Side-chain substitutions in a minibinder against a nuclear transport factor 2 family protein

The target was a nuclear transport factor 2 family protein from Streptomyces.

Target sequence: MPPEVRESLPKRQVVDVVVHETAEPEVVVAEFAYEFTLPDGSMPKVPCVFVLRVRDGQIIESRDYIDPIRTYTARGDLERLIASLRKDVS

Starting binder sequence: MLAGGNVVAAFDKDGDTYILFVDDDGITAVAYSLKTGKAYKAKYDPDTDTVEILEPDPDIRVRR

The two are predicted to dock like this:
């Protein structure tokens, strides 16, 4: 099956936020997790790291690092992702 | 602000700068104060492009 199945995406919220200051005053590293609520009641977390440059009350740059395997696993899409990648190789 | 639908944004409020983390509904959020290092529940209002700061959300810092 190609990519996203549209039955219903799990609810996702942001938790565990920590912001680290760096030696450059306008650059911060934001750690947080996306916490999903699955239909079975489990609540897996996917850790994220964003490297942000903040100027004049705005984020002017963002580099976003998110674990795609854990994300697709939490959404119930991992097998579809894997199958799609294997088919592209053939 | 949140123009362009990003899930992470910054904003100024009451002399402080916050980093805003918005859930997938585009409304439910967490705001982290750069001044105090504390985090709060928040609500983003896309009609007015404003953020309502709510109750504190303790223990959001990474412990090192």
């Amino acid at each position: 099956m190609p990519p996203e199945v549209r039955e219903s995406l799990p609810k996702r919220q942001v938790v565990d936020v920590v912001v680290h200051e760096t030696a450059e005053p306008e650059v911060v590293v934001a750690e947080f997790a996306y916490e999903f609520t699955l239909p079975d009641g489990s609540m897996p977390k996917v850790p994220c790291v964003f490297v942000l440059r903040v100027r004049d009350g705005q984020i002017i740059e963002s580099r976003d690092y998110i674990d795609p395997i854990r994300t697709y696993t939490a959404r119930g899409d991992l097998e579809r992702l894997i199958a799609s990648l294997r088919k592209d190789v053939s | 602000m949140l123009a362009g639908g990003n899930v992470v944004a910054a904003f100024d409020k009451d002399g402080d700068t916050y980093i805003l983390f918005v859930d997938d509904d585009g409304i439910t959020a967490v705001a982290y104060s750069l001044k105090t290092g504390k985090a709060y529940k928040a609500k983003y209002d896309p009609d007015t492009d404003t953020v309502e700061i709510l109750e504190p959300d303790p223990d959001i810092r990474v412990r090192r």

All structures and effects on binding described here were computed, not measured in a laboratory.

The first step, A9I in the binder's first strand, left predicted binding about the same. A9 had only grazed target I59, whereas isoleucine rested against both Q58 and I59. The binder shifted, however, and its V8 lost target F32 and F50, so gains and losses may have cancelled. The starting design was retained.

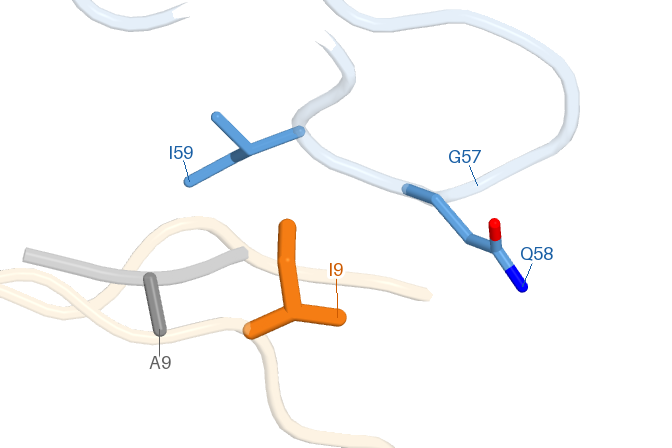
A9I beside target G57, Q58 and I59, with the old side chain in gray, the new one in orange and target residues in blue. In every panel, a dashed line is a polar contact in that particular model; the text counts only contacts that most of the models share.

Combining F11E, D12T, T17Q and D23E also made little difference to computed binding, and none was kept. In the first strand, binder E11 settled against target G57, while positions 12 and 17 stayed marginal. The longer loop residue E23 still met target Q13 but lost aspartate's hydrogen bond to the V14 backbone.

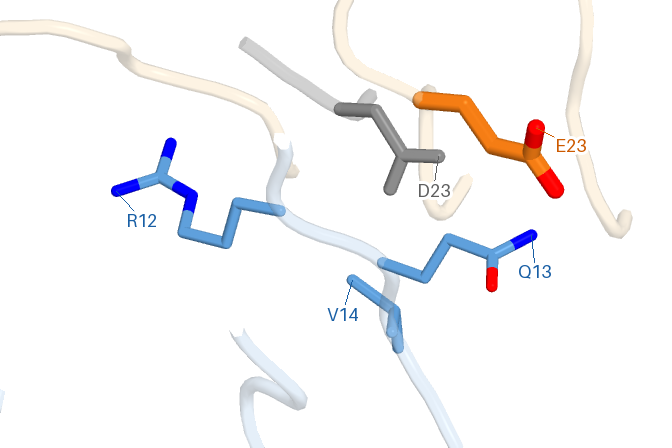
D23E with target R12, Q13 and V14.

With T17V and D23N, predicted binding was essentially unchanged, and the starting design stayed. Binder V17, in the second strand, made firmer contact with target G57 than threonine had. Asparagine preserved both of aspartate's contacts, with target Q13 and the V14 backbone, suggesting that neither required a negative charge.

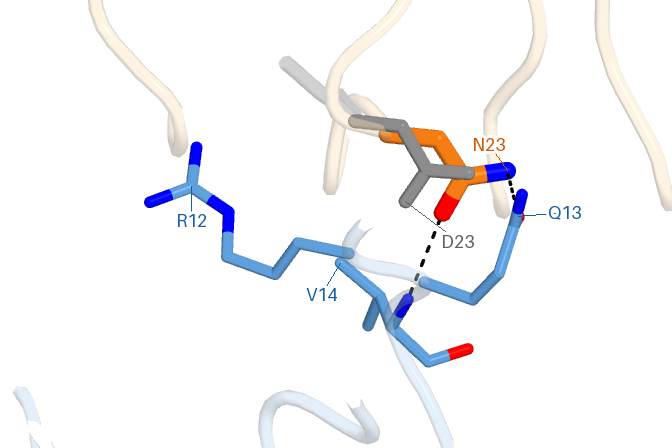
D23N with target R12, Q13 and V14.

The strand substitutions V7Y and R61Y gave a comparable predicted binder and were set aside. Binder Y7 only brushed target R12, and Y61, like the arginine before it, scarcely reached target V17 and V18. Neither ring found a surface to lie against.

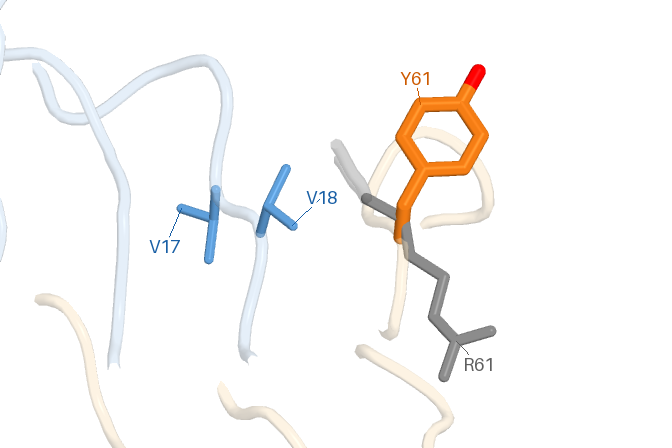
R61Y near target V17 and V18.

A10N together with F21Y reduced predicted binding and was dropped. Binder A10 had lain against target Q58 and I59, and F21, in the second strand, against the hydrophobic patch of target V14, V17, A30 and F32. Burying new polar groups may have been costly, but the variant could not be placed reliably on the target, so its contacts were unknown and neither substitution could be singled out.

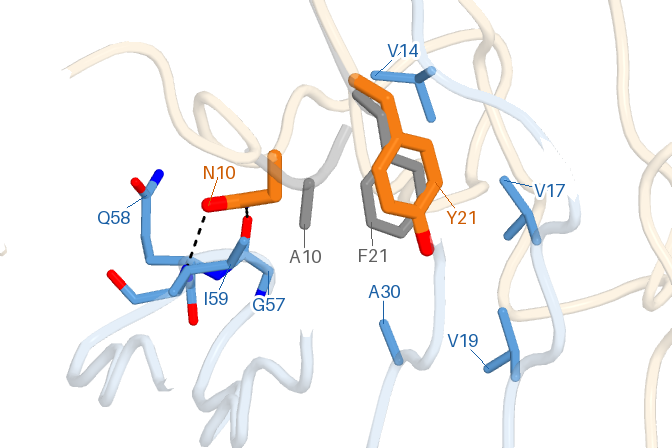
F21Y and A10N with target V14, V17, V19, A30 and G57 to I59.

The loop substitutions M1Q and I60V improved predicted binding, giving a new best design so far. Binder position 1 had no stable contact before or after, and V60 met target V17 as isoleucine had. Elsewhere, binder F21 gained target V19 and binder R61 gained target V18. The smaller valine may have allowed closer seating, although it was not tested alone.

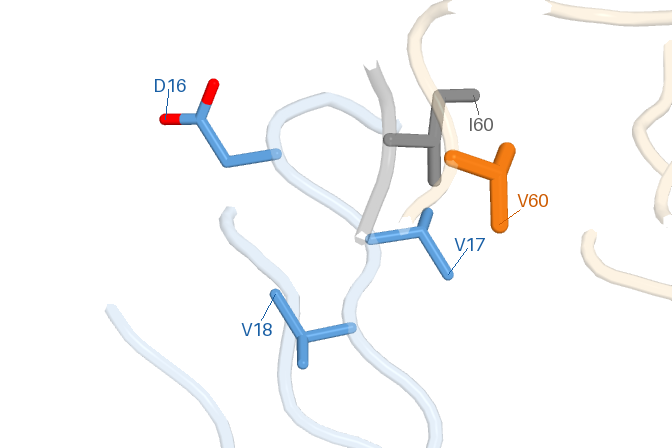
I60V with target D16, V17 and V18.

On this new background, V22F had no appreciable effect on computed binding and was not kept. Both side chains at this second-strand position only skimmed target V14, so the extra hydrophobic surface went unused.

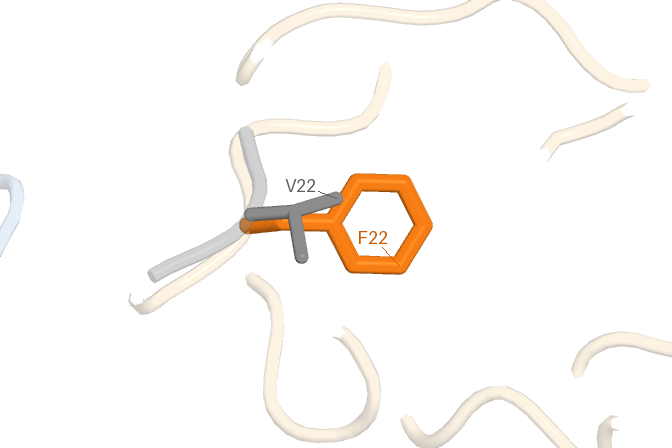
V22F, with no target residue near enough to be drawn.

Computed binding went down with V22Y, D23L, Y32I and R63N, and the set was discarded. Binder L23 lost the hydrogen bond to the backbone of target V14, and I32, in the third strand, kept target V19 but lost tyrosine's hydrogen bond to E21. Binder Y22 remained peripheral, while N63 preserved the sixth strand's backbone bonds to target V19 and E21 and added a hydrogen bond to H20. Removing polar groups at positions 23 and 32 was a plausible cause.

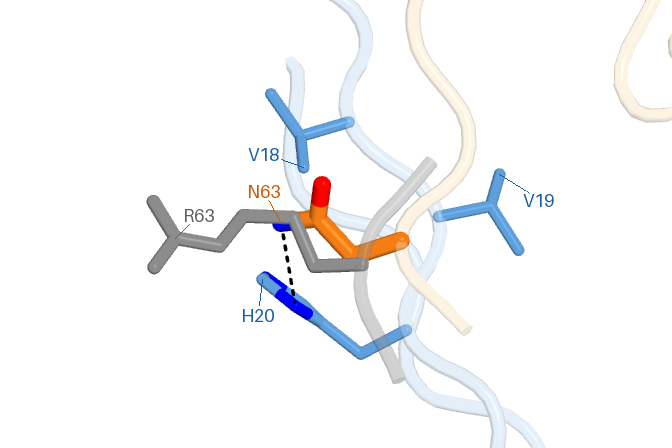
R63N with target V18, V19 and H20.

D23W alone made a poorer predicted binder and was rejected. Tryptophan leaned on target V14, giving up the hydrogen bond to its backbone and the contact with Q13. Since the glutamate variant had lost that bond without evident cost, the likelier problem was a bulky, hydrophobic side chain in a polar loop site.

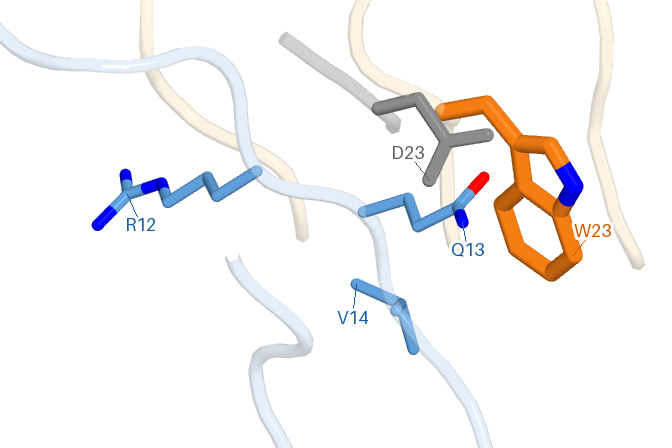
D23W with target R12, Q13 and V14.

The next step, F11K, greatly improved predicted binding and was carried forward. Phenylalanine had hardly reached target G57, whereas lysine lay against it. The binder shifted, its N6 forming a hydrogen bond to target R12 and its V7 replacing V8 on target F32 and F50. Similar shifts had brought no benefit earlier, including in the variant carrying F11E, so a positive charge near target D56 may have been the important difference.

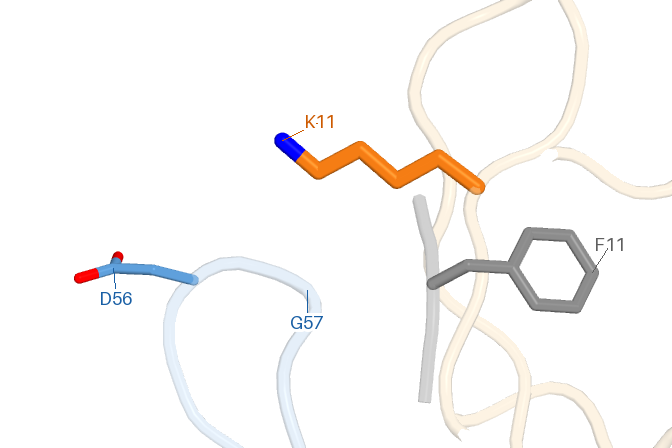
F11K with target D56 and G57.

D23Y with V62W was expected to reduce affinity sharply and was not adopted. Binder position 23 now made only glancing contact, with either side chain. In the sixth strand, V62 had rested on target E21, but tryptophan merely brushed V18. Binder Y32 also lost its packing against target E21, and R61 lost target V18 and a backbone bond to V19, suggesting that the large ring disturbed the pairing of binder and target strands.

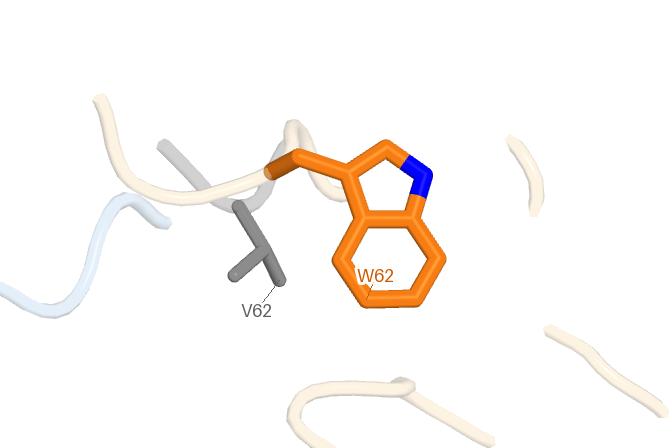
V62W, with the old binder laid onto the new pose and no target residue near enough to be drawn.

Computed binding went up with Q1K, G4S, I19V and D49N, and this variant became the best design so far. Two previously idle binder loop positions engaged: K1 lay against target I59 and formed a backbone bond with it, and S4 met target F50 and hydrogen-bonded to D64. In the second strand, binder V19 kept target V54 but gave up V28 and L52, while N49 only grazed target G57. The new loop contacts may have outweighed the lost packing, though no substitution was isolated.

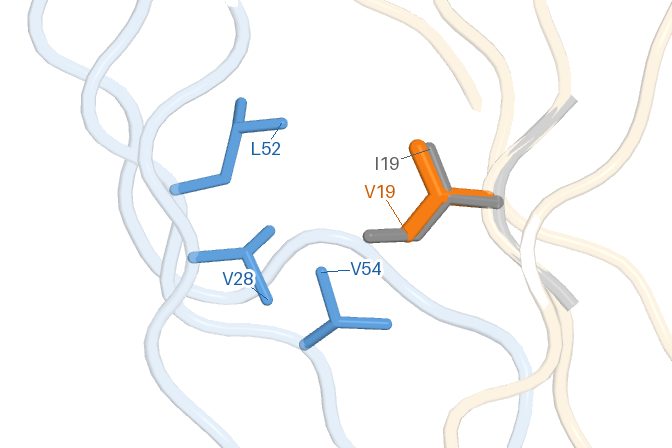
I19V with target V28, L52 and V54.

V60T lowered predicted binding, so valine stayed. Threonine has nearly the same shape and still touched target V17, but it replaces a methyl group with a hydroxyl, probably a poorer partner for that nonpolar side chain. Binder K1 also lost target I59, and S4 lost its bond to target D64.

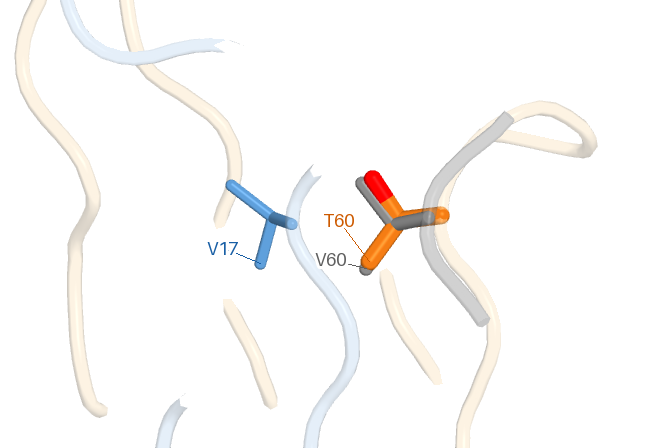
V60T with target V17.

L2Q, F21L, Y32R and V62A together produced a far poorer predicted binder and were discarded. Binder L21 kept target V17 and F32 but no longer covered V14, V19 and A30. Binder R32 lost target V28 and the hydrogen bond to E21, despite its complementary charge, and A62 fell short of target E21. Position 2 stayed marginal. Thinner packing at several sites probably accounted for the decline.

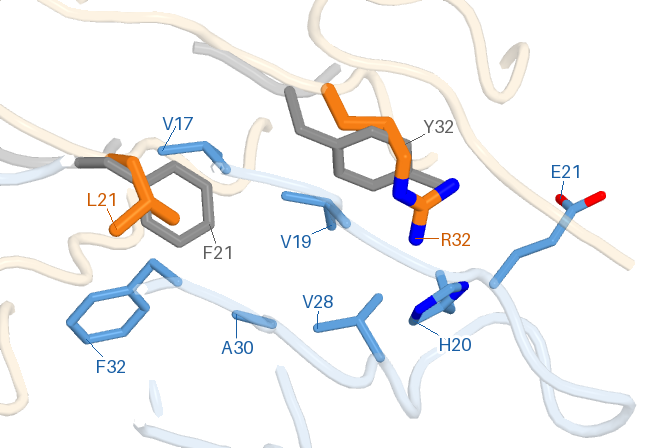
F21L and Y32R with target V17, V19, H20, E21, V28, A30 and F32.

Predicted binding held roughly steady with R61K, and arginine was retained. Lysine made the same backbone hydrogen bonds to target V17 and V19 and the same contact with V18, consistent with a position that worked mainly through its backbone.

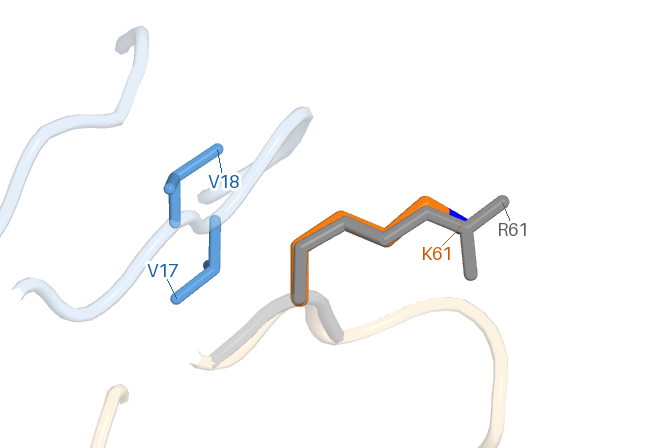
R61K with target V17 and V18.

A step combining A3W, A9Q, V19L and N49T strongly reduced predicted binding and was rejected. Binder W3 and T49 made no lasting contact. Binder Q9 exchanged target G57 for I59, and L19 reached I59 as well as V54, while K1 lost its hold on target I59 and S4 left target F50. The larger side chains may have displaced the binder's amino-terminal loop.

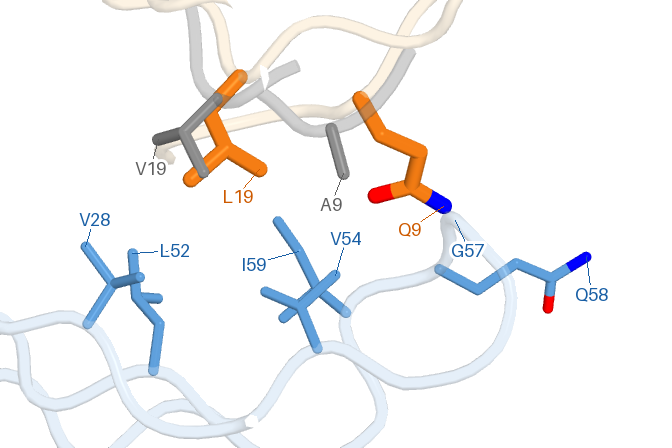
A9Q and V19L with target V28, L52, V54 and G57 to I59.

The best design overall carried M1K (by way of glutamine), G4S, F11K, I19V, D49N and I60V. It was a far better predicted binder than the starting design, and its interface was modelled with confidence.

Final binder sequence: KLASGNVVAAKDKDGDTYVLFVDDDGITAVAYSLKTGKAYKAKYDPDTNTVEILEPDPDVRVRR

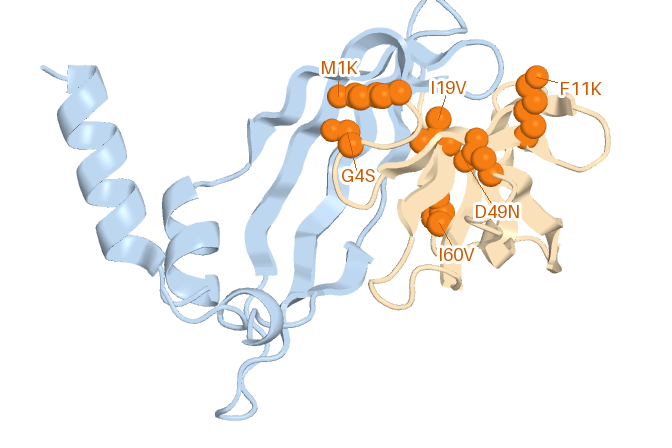
The whole final complex, with the target in pale blue, the binder in pale orange and side chains that differ from the start as orange spheres.

The predictions favored broad nonpolar coverage of the target's strands: binder F21 on target V14, V17, V19, A30 and F32, and binder Y32 on target V19 and V28, with a hydrogen bond to E21. Compact valines at binder positions 7, 19, 60 and 62 filled out the packing, while the backbone at 61 and 63 paired with the target's at V17, V19 and E21. Around this core, the best-supported preference was lysine at binder position 11, which formed a salt bridge with target D56 in the final model. The favored design also had its K1, S4 and N6 engaged with target I59, D64 and R12, respectively, and a polar residue at position 23.

Single substitutions argued against tryptophan at binder position 23 and threonine at 60. With less certainty, because the changes came in groups, the predictions also disfavored replacing the aromatic residues at 21 and 32, making position 62 much larger or smaller, and crowding target I59 where the binder's amino terminus lay.